Scientist: A tryptophan sits in a loop at this site on the target, an acyl-CoA thioester hydrolase from Gammaproteobacteria. The binder is a nanobody, and both chains are numbered sequentially, without an antibody numbering scheme.

The target: MGHINNTVLPMWFESARSGIFQIFNPGLDLAKWNLILRKIDVDFLAQTYYEYPAQVRTRIGHIGQSSFVVEHELWQRDQKTATGSAVMIFFDYNTQQKLEIPADIRAELQKLS

The starting nanobody: EVQLVESGGGLVQPGGSLTLSCAASGFTISGLILAWYRQAPGKKRELVAYIMLELLLDYMKSVKGRFTISRDNAKNSVYLQMNSLRAEDTAVYYCAALDQRRTRFYWGQGTLVTVSS

A model of the two together, with the target as the first chain:
């Protein structure tokens, strides 16, 4: 019986954040990238197996002035097998400064809370 | 010295195939977001494909099903397999890398792909 490696889950959680990236950068143009990843964490609660479907559930937690938390749960066979989070910061790569999250983007993030 | 160097461009007939390679030196691509862009004469540079992890990738509409982006972290390289090439794919192709931790964005110098009879 094959279970997934602990290093795979951060990759699955990152994949699940793509819709959030599109809120800040609709074309996903790397030259206009405007987010930094400050911190991630993953809690492993049970084994996750390759042969069964797994679902990542994603929501937005705390929203600060320039930062926000993305929260993930991994589910398989009606069991939560892992949780994770990512602290992200709205950032201007040219000036190297944090940016205040605009009201329209904040509203989109709140819809995912 | 930090750089991305593209290779594999050239002249190819319509319907042909090319593989573009991009080697990074001075930094590791592991964990970075990688992309290919292209710029045709007189056109704006456009995103062709990106890959964040081996599983999360996407393509511009006109190249879906024909192009495949991939990465090889051990060789510190990113690739673009281009199949069923068309005249409108003629462009200079650029490799790009985004390092969210160091807040850096890297461009290559480009490799020319010409699709012509």
């Amino acid at each position: 019986m094959g279970h997934i490696n602990n290093t795979v889950l951060p990759m699955w959680f990152e994949s699940a954040r793509s819709g959030i990236f599109q809120i800040f950068n609709p074309g996903l143009d790397l030259a206009k990238w405007n987010l930094i990843l400050r911190k991630i964490d993953v809690d492993f609660l049970a084994q996750t197996y390759y042969e069964y479907p797994a679902q990542v559930r994603t929501r937005i937690g705390h929203i600060g002035q320039s930062s926000f938390v993305v929260e993930h749960e991994l589910w398989q066979r009606d069991q939560k097998t892992a949780t994770g989070s990512a602290v992200m910061i709205f950032f201007d790569y040219n000036t190297q400064q944090k940016l205040e999250i605009p009201a329209d983007i904040r509203a989109e993030l709140q819809k995912l809370s | 010295e930090v750089q991305l160097v593209e290779s594999g461009g050239g002249l190819v007939q319509p319907g042909g195939s090319l593989t573009l390679s991009c080697a990074a030196s001075g930094f590791t691509i592991s964990g970075l977001i990688l992309a290919w862009y292209r710029q045709a004469p007189g056109k704006k540079r456009e995103l062709v494909a990106y890959i964040m992890l081996e599983l999360l990738l996407d393509y511009m509409k006109s190249v879906k099903g024909r192009f495949t982006i991939s990465r090889d972290n051990a060789k510190n390289s990113v690739y673009l397999q281009m199949n069923s090439l068309r005249a409108e794919d003629t462009a200079v192709y650029y490799c790009a890398a985004l390092d969210q931790r160091r807040t850096r964005f890297y461009w290559g110098q480009g490799t020319l792909v010409t699709v012509s009879s």

Colleague: Nothing here is measured in a lab: structures and outcomes are all computed. Each design adds one mutation to the incumbent, the best design so far, and is judged against it.

Scientist: Does the nanobody lose or gain affinity with isoleucine in place of Leu56, in CDR2?

Colleague: It loses predicted affinity, so leucine stays. The mutation moves a side-chain branch closer to the backbone, but neither this design nor the start is placed reliably on the target, so contacts cannot explain the loss.

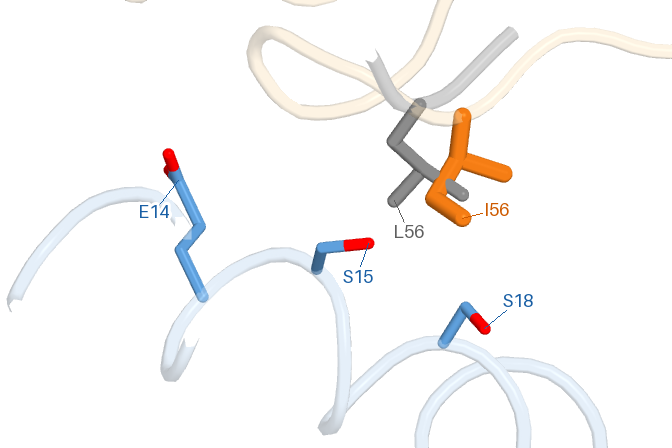
Isoleucine in place of Leu56, with the old side chain gray, the new one orange and target Glu14, Ser15 and Ser18 blue. Dashes in these pictures mark polar contacts in a single prediction; the text follows the consensus of the predictions, so the two can differ.

Scientist: How would glycine in place of Asp99, in CDR3, change engagement with the target?

Colleague: It weakens the modelled engagement, and aspartate is kept. Glycine removes a charge and loosens the backbone, but with both poses uncertain, the cause is unclear.

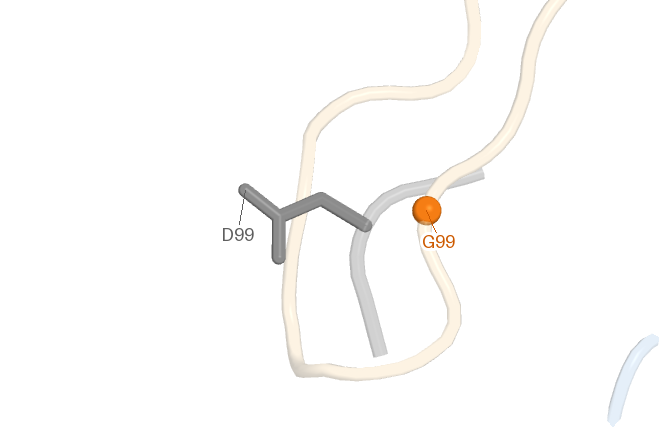
Glycine in place of Asp99, with no target residue close enough to draw.

Scientist: Does tyrosine in place of Met52, in CDR2, reduce affinity?

Colleague: Yes, it is predicted to, so methionine remains. A flexible side chain becomes a hydroxyl-bearing ring, with no trustworthy pose to show what either touches.

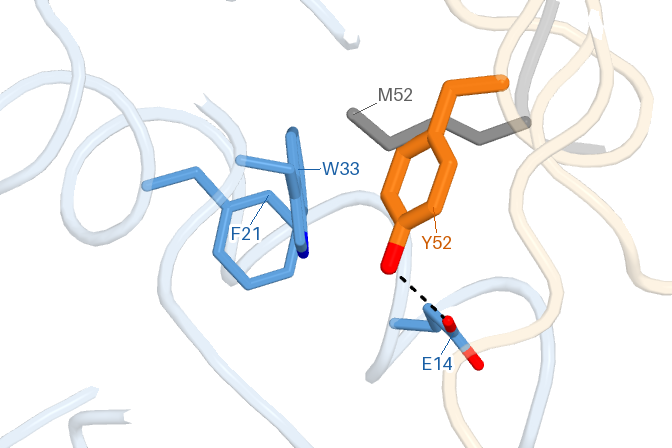
Tyrosine in place of Met52, with target Glu14, Phe21 and Trp33.

Scientist: Is binding diminished with tyrosine in place of Leu98, in CDR3?

Colleague: Yes, computed binding is diminished, and the mutation is dropped. Tyrosine is larger and more polar, but the placement is too doubtful to blame either property.

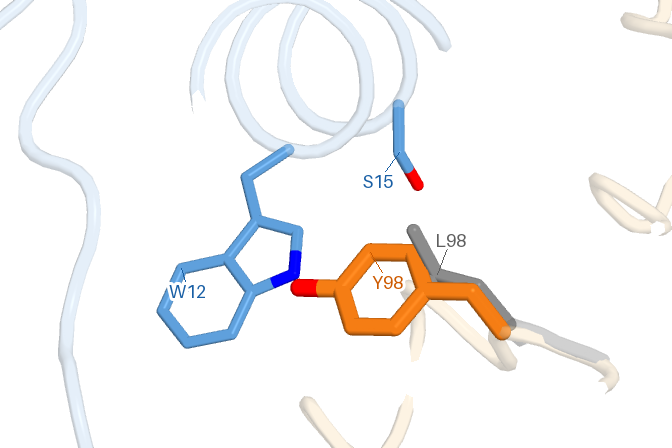
Tyrosine in place of Leu98, with target Trp12 and Ser15 and the old binder laid onto the new pose.

Scientist: Should isoleucine in place of Phe105, in CDR3, enhance or reduce affinity?

Colleague: It is expected to do neither, so the incumbent stands. An aromatic ring gives way to a smaller hydrophobic group, and the pose stays unresolved.

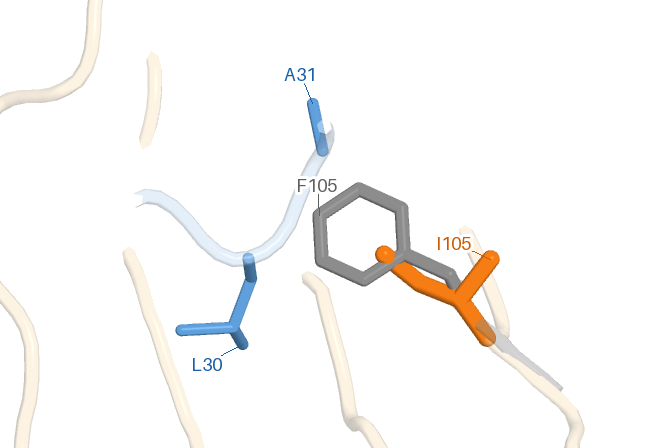
Isoleucine in place of Phe105, with target Leu30 and Ala31.

Scientist: Is binding worse or better with phenylalanine in place of Gln100, in CDR3?

Colleague: Worse, by prediction, so the start remains the incumbent. The ring lacks glutamine's hydrogen-bonding amide, though there are no dependable contacts to interpret.

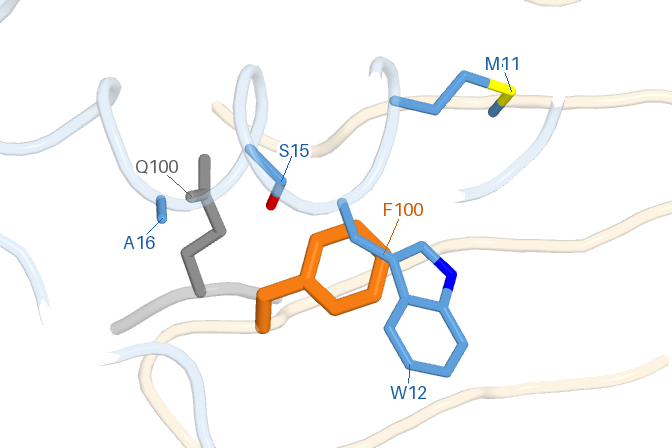
Phenylalanine in place of Gln100, with target Met11, Trp12, Ser15 and Ala16 and the old binder laid onto the new pose.

Scientist: Is affinity lost or gained with asparagine in place of Leu53, in CDR2?

Colleague: There is a large predicted gain, and this design becomes the incumbent. The nanobody now has a well-defined pose, with Asn53 resting against target Met11 and hydrogen-bonding to Glu14 and Ser15. Those polar helix residues probably favor a small amide, which can make bonds that leucine's side chain cannot.

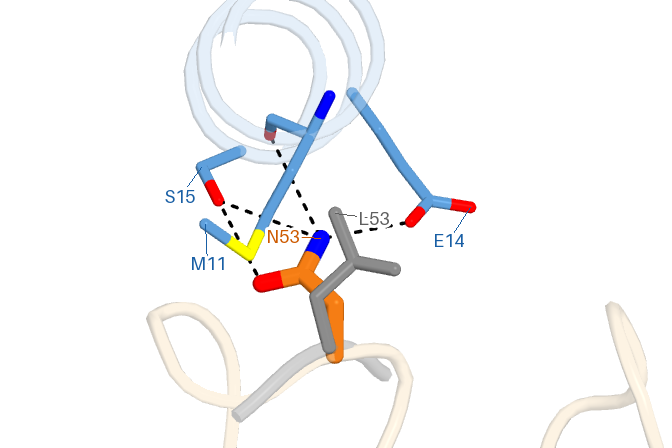
Asparagine in place of Leu53, with target Met11, Glu14 and Ser15.

Scientist: What does isoleucine in place of Leu98 do to engagement?

Colleague: It greatly weakens predicted engagement, so leucine stays. In the incumbent, Leu98 nestles against target Leu30, Trp33 and Tyr93, while with isoleucine the pose becomes uncertain. The two are alike in size and hydrophobicity, which suggests that this patch selects for shape.

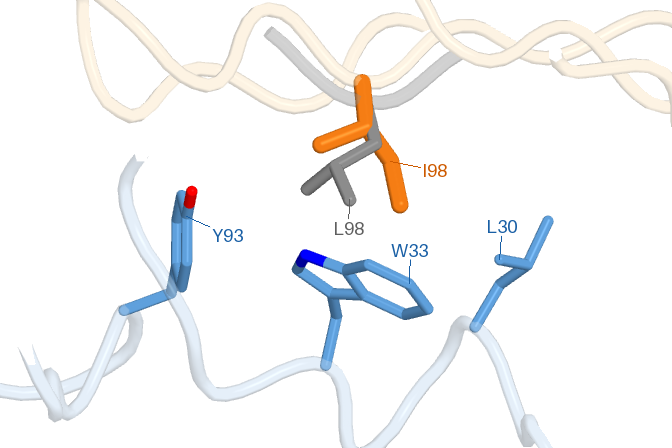
Isoleucine in place of Leu98, with target Leu30, Trp33 and Tyr93.

Scientist: Does leucine in place of Gln100 reduce affinity?

Colleague: Yes, computed affinity falls sharply, and glutamine is kept. Gln100 both touches and hydrogen-bonds to target Trp33, the loop tryptophan. Leucine still touches it and reaches target Leu37, but the bond disappears, as does binder Met52's contact with Trp33. Added hydrophobic contact apparently cannot make up for those losses.

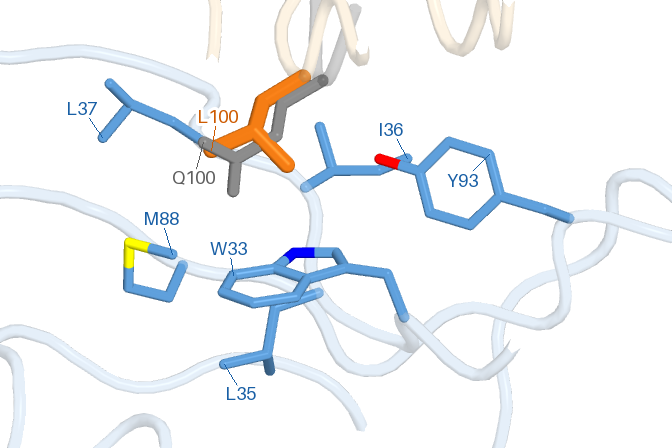
Leucine in place of Gln100, with target residues including Trp33 and Leu37.

Scientist: Is binding diminished with glycine in place of Tyr50, in CDR2?

Colleague: Yes, modelled binding is greatly diminished, so tyrosine remains. Its ring lies against target Leu28, and without it there is no reliable pose. Lost packing or a floppier CDR2 could be responsible.

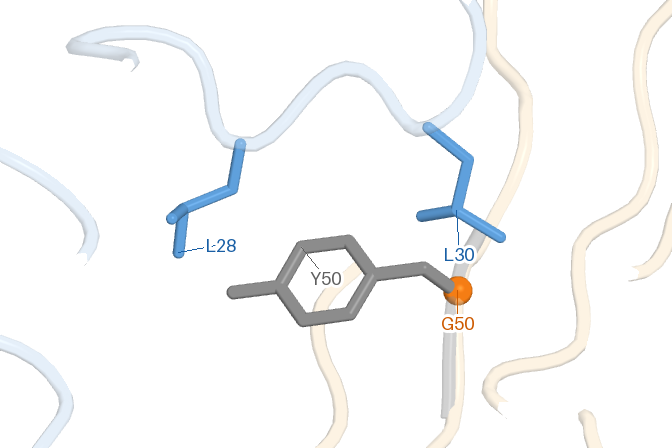
Glycine in place of Tyr50, with target Leu28 and Leu30 and the variant laid onto the earlier design's pose.

Scientist: Is valine in place of Gln100 expected to enhance or reduce affinity?

Colleague: It is expected to reduce it greatly, and the incumbent holds. Valine's short, branched side chain cannot reproduce the hydrogen bond to target Trp33, and the placement turns doubtful. With phenylalanine and leucine also faring worse, this position seems to prefer a polar side chain.

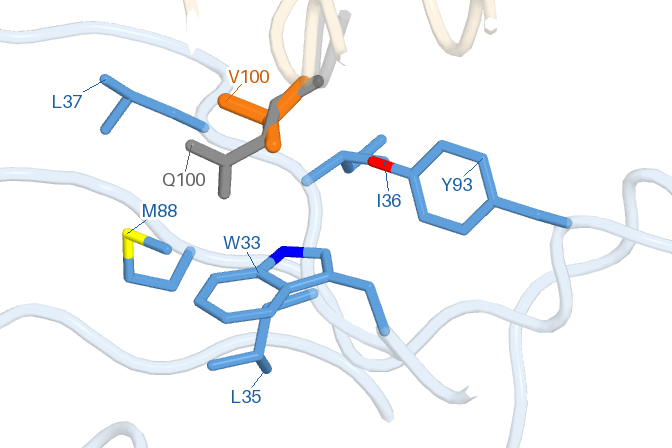
Valine in place of Gln100, with target residues including Trp33, Leu35 and Leu37.

Scientist: Is binding worse or better with glycine in place of Thr103, in CDR3?

Colleague: Better, as modelled, so Gly103 joins Asn53 in the incumbent. Threonine contacts target Ile36, Phe91 and Tyr93 and hydrogen-bonds to Gln96 through both side chain and backbone. Glycine keeps only the backbone bond. Elsewhere, however, binder Gln100 gains a backbone-to-backbone hydrogen bond with target Leu37, and binder Trp107 meets target Ala31. Removing bulk may let CDR3 settle against the target's strand.

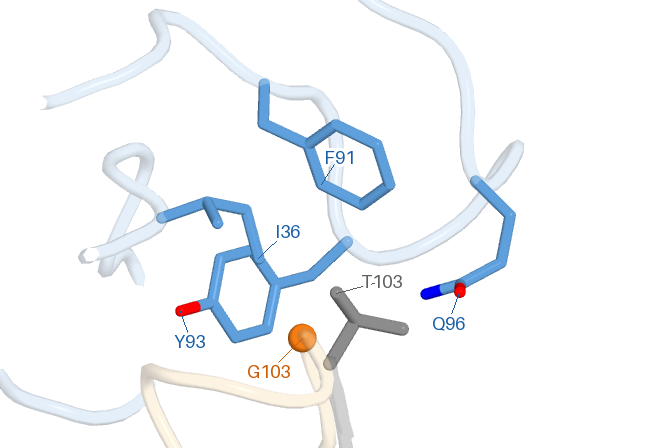
Glycine in place of Thr103, with target Ile36, Phe91, Tyr93 and Gln96.

Scientist: Does the nanobody lose or gain affinity with phenylalanine in place of Met52?

Colleague: It gains predicted affinity, and the mutation is carried forward. Methionine touches target Phe21 and Trp33. Phenylalanine keeps both and adds Glu14 and Leu30, although binder Ile33 loses touch with target Trp33. The ring plausibly fills this mostly hydrophobic space better. Tyrosine's loss here could reflect its hydroxyl or its different background, which lacks Asn53 and Gly103.

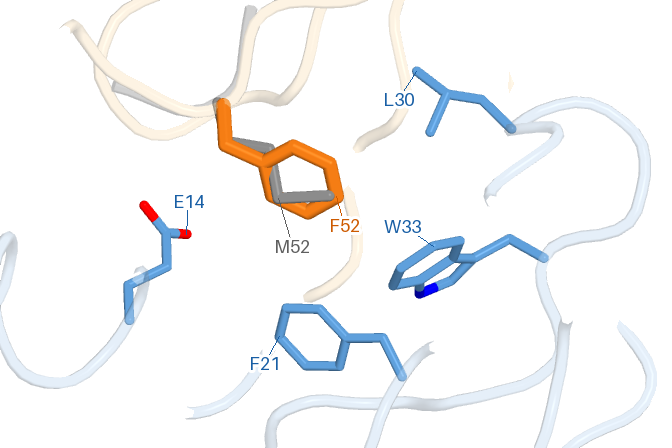
Phenylalanine in place of Met52, with target Glu14, Phe21, Leu30 and Trp33.

Scientist: How would alanine in place of Gly103 change engagement?

Colleague: It leaves computed engagement about the same, so glycine stays. Alanine retains the backbone bond to target Gln96 and restores contact with Ile36, Phe91 and Tyr93, without evident benefit. A methyl group seems to fit where threonine's larger, polar branch is less welcome.

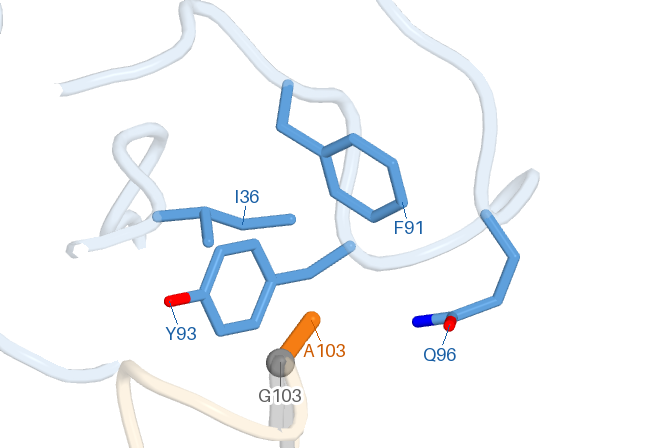
Alanine in place of Gly103, with target Ile36, Phe91, Tyr93 and Gln96.

Scientist: Does methionine in place of Arg102, in CDR3, reduce affinity?

Colleague: No, predicted affinity is essentially unchanged, and arginine remains. Either side chain only grazes target Ile36 and Gln96, so the charge probably contributes little.

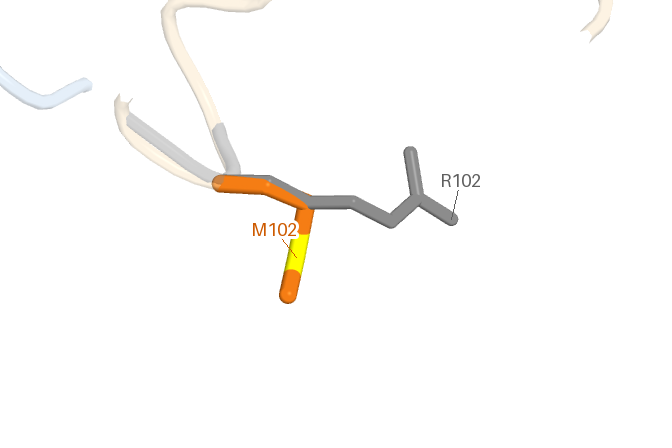
Methionine in place of Arg102, with no target residue near enough to draw.

Scientist: Is binding diminished with valine in place of Phe105?

Colleague: No, modelled binding is about level, and the incumbent stands. Phenylalanine leans on target Leu30 and Ala31, whereas valine meets Tyr93. Binder Ile33 regains contact with target Trp33, while binder Tyr37 loses its hydrogen bond to the backbone of target Ala31. These changes may roughly cancel.

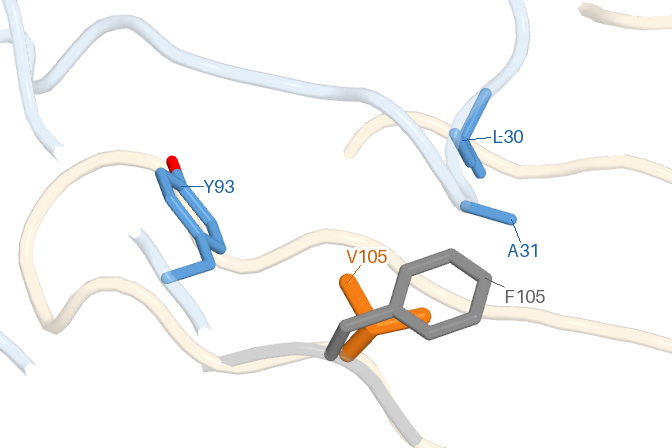
Valine in place of Phe105, with target Leu30, Ala31 and Tyr93.

Scientist: Which design is best overall?

Colleague: The one with asparagine in place of Leu53, glycine in place of Thr103 and phenylalanine in place of Met52. It is predicted to bind far better than the start, with a confidently modelled interface.

Its sequence: EVQLVESGGGLVQPGGSLTLSCAASGFTISGLILAWYRQAPGKKRELVAYIFNELLLDYMKSVKGRFTISRDNAKNSVYLQMNSLRAEDTAVYYCAALDQRRGRFYWGQGTLVTVSS

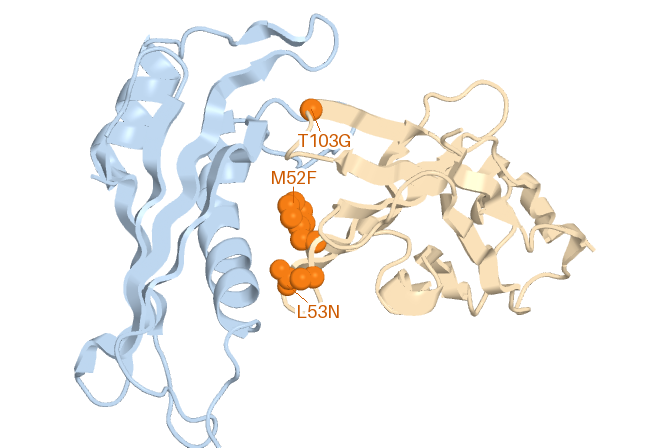
The whole final complex, with the target pale blue, the binder pale orange and side chains that differ from the start as orange spheres.

Scientist: What does this target want from a binder?

Colleague: The predictions favor hydrogen bonds to the target's helix alongside well-shaped hydrophobic packing around its Leu30 and Trp33. In CDR2, that means a small amide at position 53 for target Glu14 and Ser15, phenylalanine at 52, and tyrosine at 50 against target Leu28. In CDR3, they favor leucine at 98, glutamine at 100, and glycine or alanine at 103, with backbone hydrogen bonds to target Leu37 and Gln96. Gln100's bond to target Trp33 is absent from the final model, so the case for its side chain rests on earlier designs.

The nanobody's framework takes part too, though no mutation tests it: Tyr37 hydrogen-bonds to target Asp29 and the backbone of Leu30 and Ala31, and binder Trp107 rests on that alanine. Binder positions 102 and 105 appear tolerant of the substitutions tried.

The predictions argue against leucine at 53, isoleucine at 98, hydrophobic replacements at 100, threonine at 103 and removing the ring at 50. Isoleucine at 56, glycine at 99 and tyrosine at 52 or 98 are also disfavored, though that evidence comes only from designs whose placement is uncertain.